Client: The target is a TonB-dependent receptor from Campylobacterales: MKSKPKTNICVIYYNKFDDSFVKSVPIENCTLNDIENVLLNVYPDEKHIQLDENGNEYLSGAYDITPEINKILFEKFGIKIDIENFSCQLEEEYE

The starting antibody Fv is: VH: QVQLVQSGAEVKKPGSSVKVSCKASGGRLFYSIFSWVRQAPGQGLEYLGEVFLRFGKPNYNKKFKGRVTITADKSTSTAYMELSSLRSEDTAVYYCARSRKKGPKSLSELAYWGQGTMVTVSS VL: DVVMTQSPLSLPVTLGQPASISCRSSQSLLDSYGDSKLNWFQQRPGQSPRRLIYKASTRASGVPDRFSGSGSGTDFTLKISRVEAEDVGVYYCMQYLEFPLTFGQGTKLEIK

Backbone model:
């Protein structure tokens, strides 16, 4: 079985008005299990981590960083995300 | 900016197959879903199916009774749609469209569209 | 499959006047998060469709503010506050709550 390429969980910033990409900021020391726990606080009845055809785990999609998710990320990781001026997403991204 | 470029027009005989390509460039492609939609002359839009680029995992509209095959090649960021056992009523413009997969339950939003590929089926 | 029904199918309008297009689904399009999974598309003559509105009421980037969407659940409306010559084309609603994605029949907007 082929090992999964290394990935980060990132905050992706988009321009609110034209949706253009601004920047990607990795969340340090954030595992898929950590982000699953964050997402379960808001979306408790969903499978946020799924398996690919090789049995490797992945984050199921991009997630909007709502005010509620922003608060949990601050509490857990100490990160401040400017959701007022940017459209922000949680995404898995290759290293 | 995401751009989708499709392969050129095709003329096919009934009973044959056609394979249309859709190459994506620009933007962030990690969570890309490629969708295929067709439009017969003077008619509305009809959804064929989709594929998740990252893992090549397709989902098909049952209406086509297994005649459609949708694949992806993530190394070239290209999706393909093949329609077999062609009939004259399959004459249409075939569009690809791209969305980003959002969360575990999201379906395609068809945010960006290719230029279309005319497929003409005639004897 | 979810059936999408548009009205009117033909919409002649005078330049500068408002236009309104209705779309009804055979079942609710609300997801478990309260979003209505309904998009509006514009197809100008000879062109590919272009997304105007997503989640029933959110304008896509680059879409003029004279376009607005409203409604929730099963009944949706696309409004153009002041029709311009460039607005000629066919408008489609599409649901994306349940697979397969399904479209309304289209509304042809023409300048009379």
């Amino acid at each position: 079985m082929k090992s999964k390429p290394k990935t980060n969980i990132c905050v992706i910033y988009y321009n609110k008005f034209d949706d253009s990409f601004v920047k990607s900021v990795p969340i340090e020391n954030c595992t898929l299990n950590d982000i699953e726990n964050v997402l379960l606080n808001v979306y408790p009845d969903e499978k946020h981590i799924q398996l690919d055809e090789n049995g490797n785990e992945y984050l199921s999609g991009a997630y909007d960083i709502t005010p509620e998710i922003n608060k949990i990320l601050f509490e857990k990781f100490g990160i401040k995300i400017d959701i007022e001026n940017f459209s922000c997403q949680l995404e898995e991204e290759y290293e | 900016q995401v751009q989708l470029v499709q392969s050129g027009a095709e003329v096919k005989k009934p009973g044959s197959s056609v394979k249309v390509s859709c190459k994506a460039s620009g933007g962030r492609l990690f969570y890309s879903i490629f969708s295929w939609v067709r439009q017969a002359p003077g008619q509305g839009l009809e959804y064929l199916g989709e594929v998740f680029l990252r893992f090549g995992k397709p989902n098909y509209n049952k209406k086509f009774k297994g005649r459609v095959t949708i694949t992806a090649d993530k190394s070239t960021s290209t999706a393909y749609m093949e329609l077999s056992s062609l009939r004259s009523e399959d004459t249409a413009v075939y569009y690809c469209a791209r969305s980003r997969k959002k969360g575990p339950k999201s379906l395609s939003e068809l945010a960006y569209w290719g230029q279309g590929t005319m497929v003409t089926v005639s004897s | 499959d979810v059936v999408m029904t548009q009205s009117p199918l033909s919409l002649p309008v005078t330049l500068g006047q408002p236009a309104s297009i209705s779309c009804r689904s055979s079942q609710s399009l609300l997801d478990s998060y309260g979003d209505s999974k309904l998009n509006w598309f514009q197809q100008r003559p000879g062109q590919s469709p272009r997304r105007l509105i997503y989640k029933a009421s959110t304008r896509a980037s680059g879409v003029p503010d004279r376009f607005s969407g409203s409604g929730s659940g099963t009944d949706f409306t696309l409004k153009i506050s002041r029709v311009e010559a460039e607005d000629v084309g066919v408008y489609y609603c599409m649901q994306y709550l349940e697979f397969p994605l399904t479209f309304g029949q289209g509304t042809k907007l023409e300048i009379k």

Consultant: Every structure and binding outcome here comes from computation, not experiment.

Client: Numbering sequentially along each chain, the first step puts leucine in place of heavy-chain Arg100, which hydrogen-bonds to target Tyr14 and forms a salt bridge with Glu91. Does the variant hold on as well as before?

Consultant: Yes, about as well, by prediction, so the start remains the reference. Leucine gives up both bonds but rests against target Ala62, which may compensate.

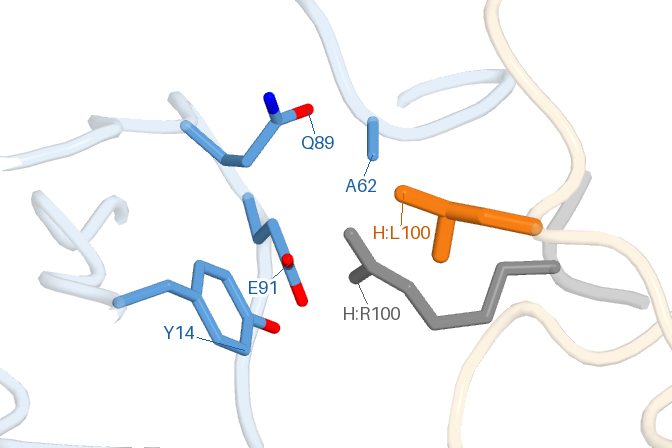
Leucine (orange) in place of heavy-chain Arg100 (gray), with target Tyr14, Ala62 and Glu91 (blue). Only one of the repeated predictions is pictured each time, with dashes for its possible hydrogen bonds; the text goes by what most predictions agree on, which may be fewer bonds.

Client: Would lysine in place of that same Arg100 mature affinity?

Consultant: Yes, predicted affinity rises, making this the reference. Lysine keeps the bonds to target Tyr14 and Glu91, adds a hydrogen bond to Gln89 and touches Ala62. Its slimmer tip probably fits better.

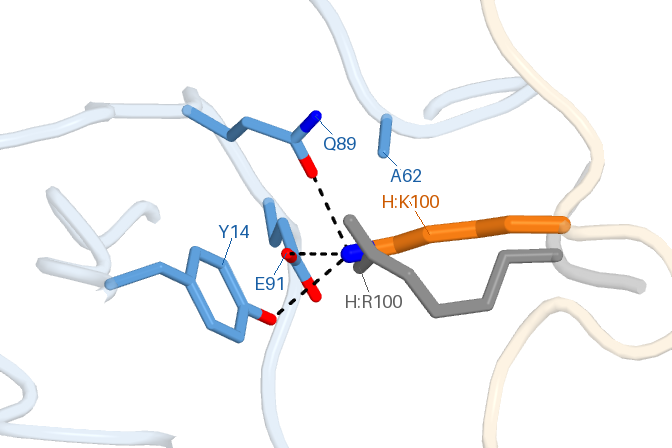
Lysine in place of heavy-chain Arg100, with target Tyr14, Ala62, Gln89 and Glu91.

Client: Heavy-chain Arg28 lies against target Ile12, Tyr14 and Phe21 and pairs with Glu91 and Glu93. With serine in its place, is the complex more or less stable?

Consultant: Less stable, as modelled. Serine only grazes the two glutamates, apparently lacking the reach and charge to replace arginine.

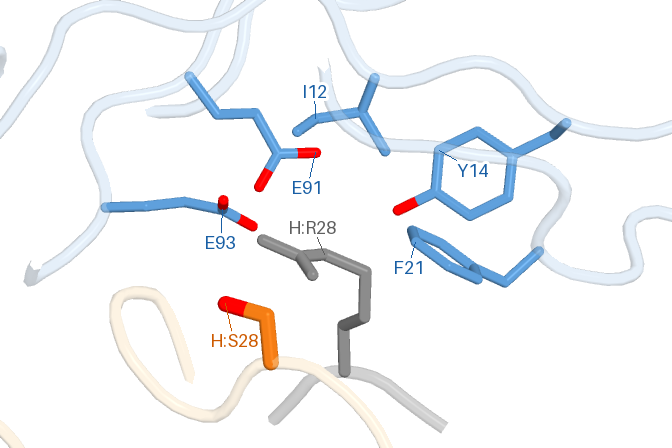
Serine in place of heavy-chain Arg28, with target Ile12, Tyr14, Phe21, Glu91 and Glu93.

Client: Heavy-chain Lys102 pairs with target Asp64, and heavy-chain Gly103 shares a backbone hydrogen bond with target Ala62. Does the antibody hold as well with tyrosine in place of each?

Consultant: No, it is predicted to hold less well. Heavy-chain Tyr102 takes over the backbone bond and Tyr103 bonds to target Gln89, but the antibody shifts, and heavy-chain Lys100 loses its hydrogen bonds to target Tyr14 and Gln89. Added bulk and the missing salt bridge may both contribute.

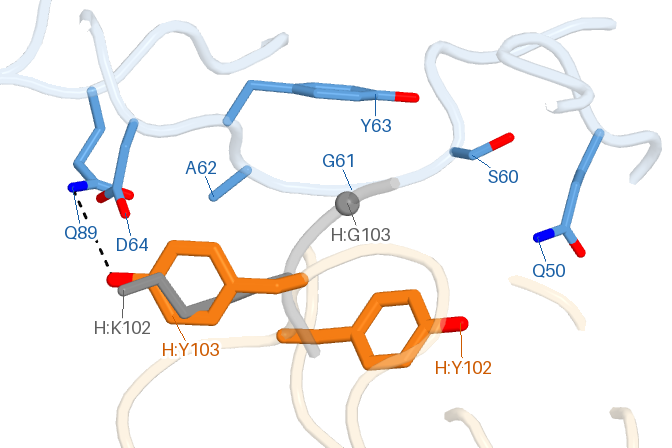
Tyrosines in place of heavy-chain Lys102 and Gly103, with target Ala62, Asp64 and Gln89.

Client: Would tryptophan in place of heavy-chain Phe30, which rests on target Glu92 and Tyr94, mature affinity?

Consultant: No, it erodes computed affinity. Tryptophan keeps target Tyr94 but loses Glu92, suggesting the larger ring sits less snugly.

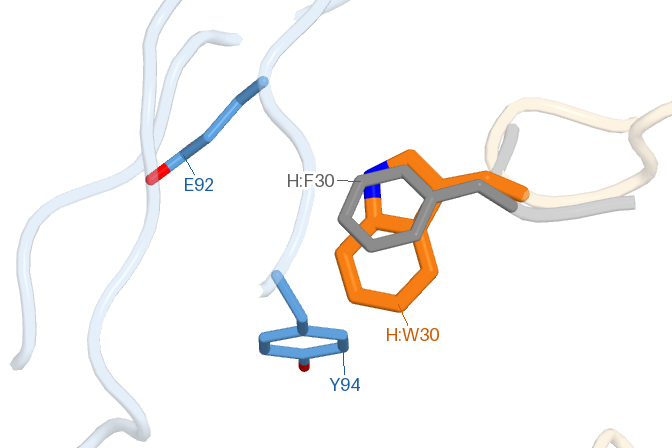
Tryptophan in place of heavy-chain Phe30, with target Glu92 and Tyr94.

Client: Next come threonine in place of heavy-chain Pro58, which has no lasting target contact, and arginine in place of heavy-chain Lys100, which bonds to target Tyr14, Gln89 and Glu91. More or less stable?

Consultant: Less stable, by prediction. Threonine also makes no lasting contact, and arginine misses target Gln89 and Ala62. That fits lysine's earlier advantage, though losing proline may matter too.

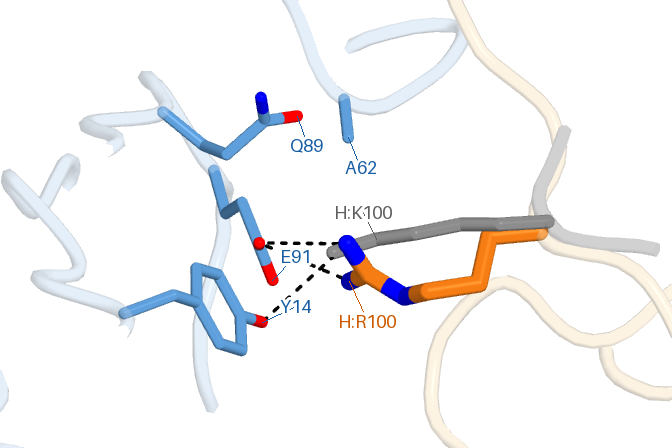
Arginine in place of heavy-chain Lys100, with target Tyr14, Ala62, Gln89 and Glu91.

Client: What about arginine in place of both heavy-chain Phe30, beside target Glu92 and Tyr94, and heavy-chain Lys100, paired with target Glu91? Does the grip hold?

Consultant: No, the modelled grip is far weaker. Heavy-chain Arg30 keeps only target Tyr94, while heavy-chain Arg100 pairs with target Asp19 instead of Glu91. Losing the ring probably compounds losing lysine.

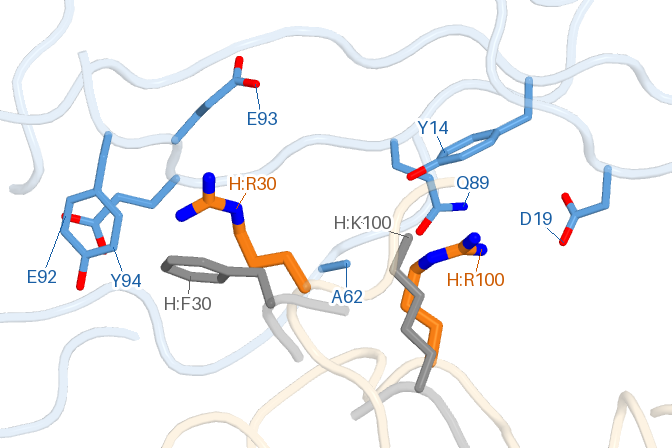
Arginines in place of heavy-chain Phe30 and Lys100, with target Tyr14, Asp19, Glu92 and Tyr94.

Client: Heavy-chain Phe52 has no consistent target contact. Is valine in its place affinity-maturing?

Consultant: Yes, predicted affinity improves, and this becomes the reference. Valine makes no consistent contact either, but heavy-chain Phe30 now reaches target Tyr58, and heavy-chain Arg54 touches and hydrogen-bonds to target Tyr94. The smaller side chain may let its neighbours settle closer.

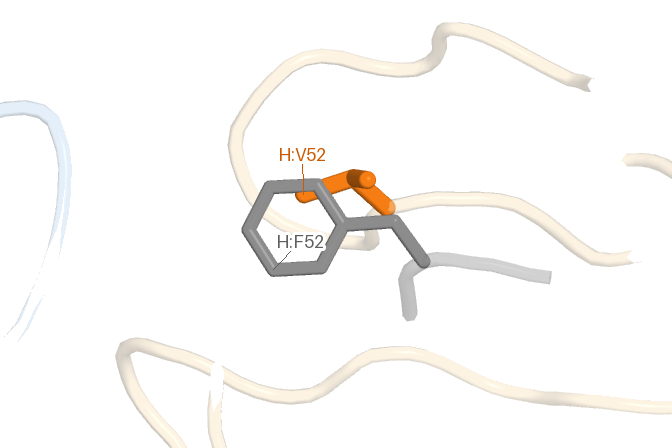
Valine in place of heavy-chain Phe52, with no target residue near enough to draw.

Client: This step puts isoleucine in place of heavy-chain Lys57, which brushes target Gln50, and arginine in place of heavy-chain Lys100, bonded to target Tyr14, Gln89 and Glu91. What happens to stability?

Consultant: It is expected to fall. Isoleucine merely brushes target Leu51, and arginine again lacks the Gln89 and Ala62 contacts. Heavy-chain Arg54 replaces heavy-chain Lys74 as the partner of target Asp52. The arginine mutation is a plausible cause, but this step does not isolate it.

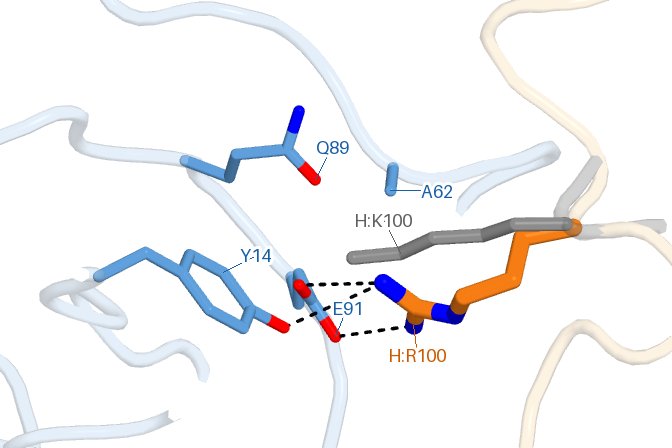
Arginine in place of heavy-chain Lys100, beside target Tyr14, Ala62, Gln89 and Glu91.

Client: Heavy-chain Lys101 hydrogen-bonds to the target backbone at Ser60 and Ala62. With histidine in its place, does the antibody hold as well?

Consultant: No, its predicted hold is much weaker. Both bonds survive, although heavy-chain Lys74 loses its salt bridge to target Asp52. The contacts do not readily explain so large a drop.

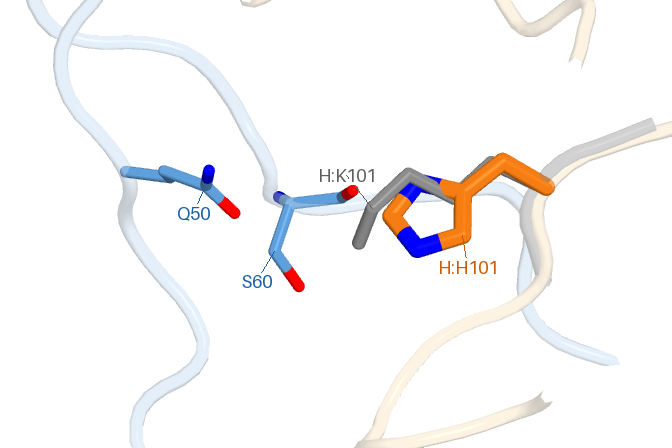
Histidine in place of heavy-chain Lys101, with target Gln50 and Ser60.

Client: Would leucine in place of heavy-chain Ser32, with asparagine in place of light-chain Tyr96, mature affinity? Neither original residue steadily touches the target.

Consultant: Yes, computed affinity rises, and both join the reference. Neither new residue steadily touches it either, but heavy-chain Arg28 gains a hydrogen bond to target Tyr14. An indirect effect on loop shape is possible, and neither mutation can be credited alone.

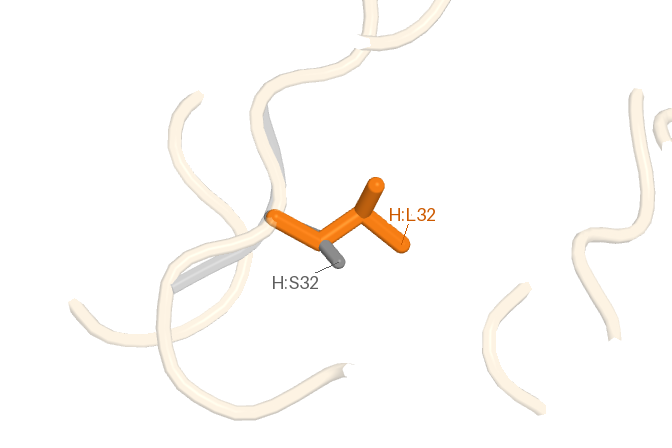
Leucine in place of heavy-chain Ser32, with no target residue near enough to draw.

Client: Light-chain Tyr33 leans on target Tyr43 and Glu46, hydrogen-bonding to the latter. Is the complex more or less stable with histidine in its place?

Consultant: Less stable, as modelled. Histidine keeps target Tyr43 but loses Glu46, probably because it cannot match the reach of tyrosine's hydroxyl.

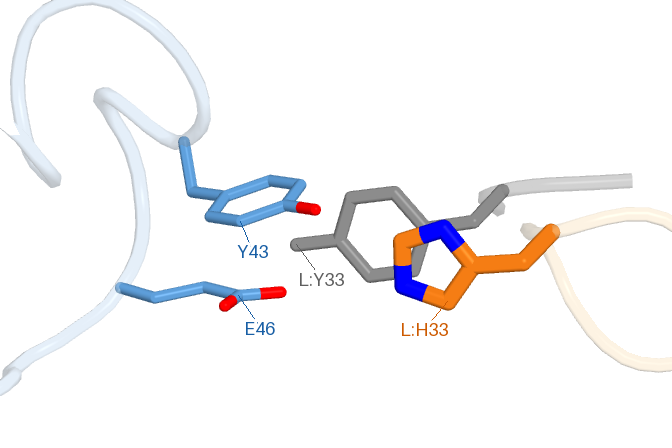
Histidine in place of light-chain Tyr33, with target Tyr43 and Glu46.

Client: Does the antibody hold as well with histidine in place of heavy-chain Arg28, which spans target Ile12, Tyr14, Phe21, Glu91 and Glu93?

Consultant: No, a weaker hold is predicted. Histidine engages only target Glu93, through packing and a hydrogen bond. Shorter and mostly neutral, it seems to share serine's limitations.

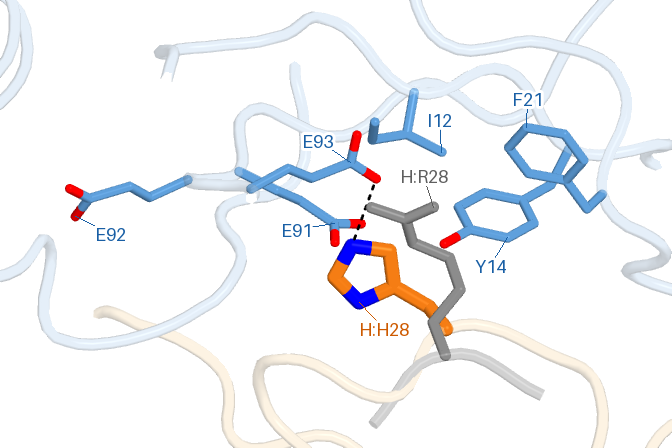
Histidine in place of heavy-chain Arg28, with target Ile12, Tyr14, Phe21, Glu91 and Glu93.

Client: Heavy-chain Phe30 contacts target Tyr58 and Glu92 through Tyr94, while heavy-chain Tyr31 hydrogen-bonds to the target backbone at Leu59 and Glu92. Would tyrosine in place of Phe30, plus phenylalanine in place of Tyr31, mature affinity?

Consultant: No, predicted affinity erodes sharply. Heavy-chain Tyr30 gains contact with target Thr7 and a hydrogen bond to Glu92, but heavy-chain Phe31 loses both backbone bonds, and heavy-chain Lys102 releases target Asp64. The missing hydroxyl at position 31 is a likely cause, though untested alone.

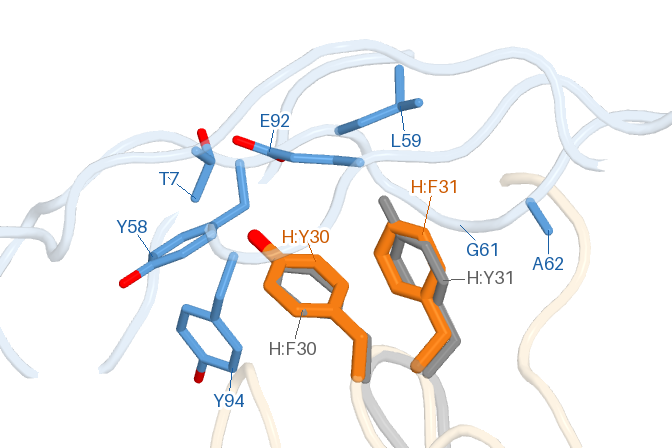
Tyrosine in place of heavy-chain Phe30 and phenylalanine in place of Tyr31, with target Thr7, Tyr58, Leu59 and Glu92.

Client: With methionine in place of heavy-chain Lys100, which bonds to target Tyr14, Gln89 and Glu91, is the complex more or less stable?

Consultant: About equally stable, by prediction, so the reference keeps lysine. Methionine loses those bonds but still touches target Ala62, as heavy-chain Lys102 now does too. A slender, unbranched shape may matter more here than charge.

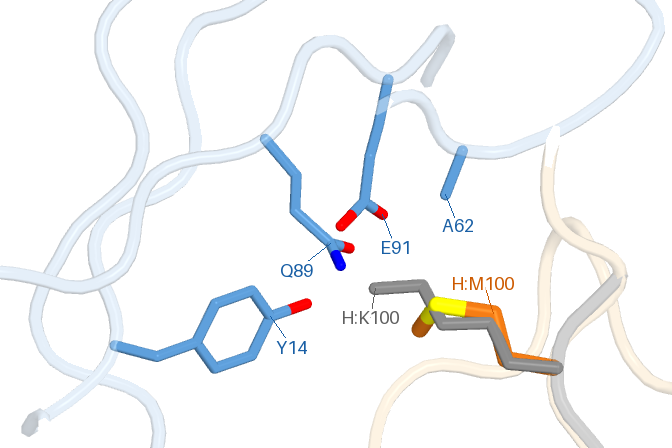
Methionine in place of heavy-chain Lys100, with target Tyr14, Ala62, Gln89 and Glu91.

Client: Which design ranks best overall?

Consultant: The one carrying heavy-chain Leu32, Val52 and Lys100 with light-chain Asn96. It is predicted to bind far better than the start, with a confidently modelled interface: VH: QVQLVQSGAEVKKPGSSVKVSCKASGGRLFYLIFSWVRQAPGQGLEYLGEVVLRFGKPNYNKKFKGRVTITADKSTSTAYMELSSLRSEDTAVYYCARSKKKGPKSLSELAYWGQGTMVTVSS VL: DVVMTQSPLSLPVTLGQPASISCRSSQSLLDSYGDSKLNWFQQRPGQSPRRLIYKASTRASGVPDRFSGSGSGTDFTLKISRVEAEDVGVYYCMQNLEFPLTFGQGTKLEIK

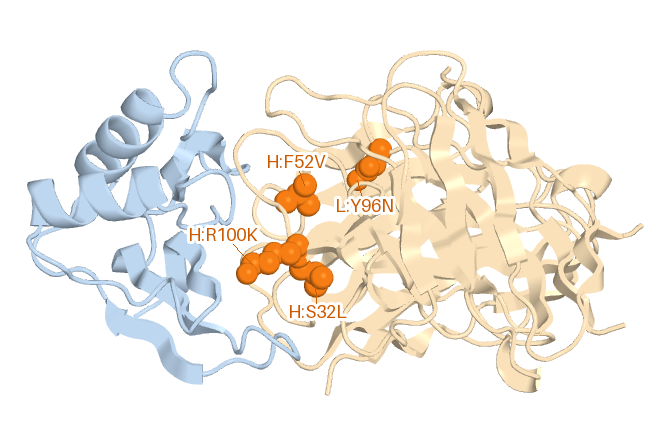
The final complex, with the target pale blue, the antibody pale orange and side chains that differ from the start as orange spheres.

Client: What does this target want from a binder?

Consultant: On the heavy chain, the predictions favor a long, positive arginine at 28, spanning a hydrophobic patch and target Glu91 and Glu93. They favor phenylalanine at 30 for packing, probably alongside a tyrosine hydroxyl at 31 for the target backbone. Position 100 suits slender lysine or methionine, followed by lysines at 101 and 102 and glycine at 103, in a loop whose backbone pairs with target Ala62. Light-chain Tyr33 supplies the reach to target Glu46. Away from direct contact, they favor heavy-chain Val52 and, as a pair, heavy-chain Leu32 with light-chain Asn96.

They argue against shortening heavy-chain Arg28, enlarging Phe30, swapping the rings at 30 and 31, or putting tyrosines at both 102 and 103, and against histidine at heavy-chain 101 or light-chain 33.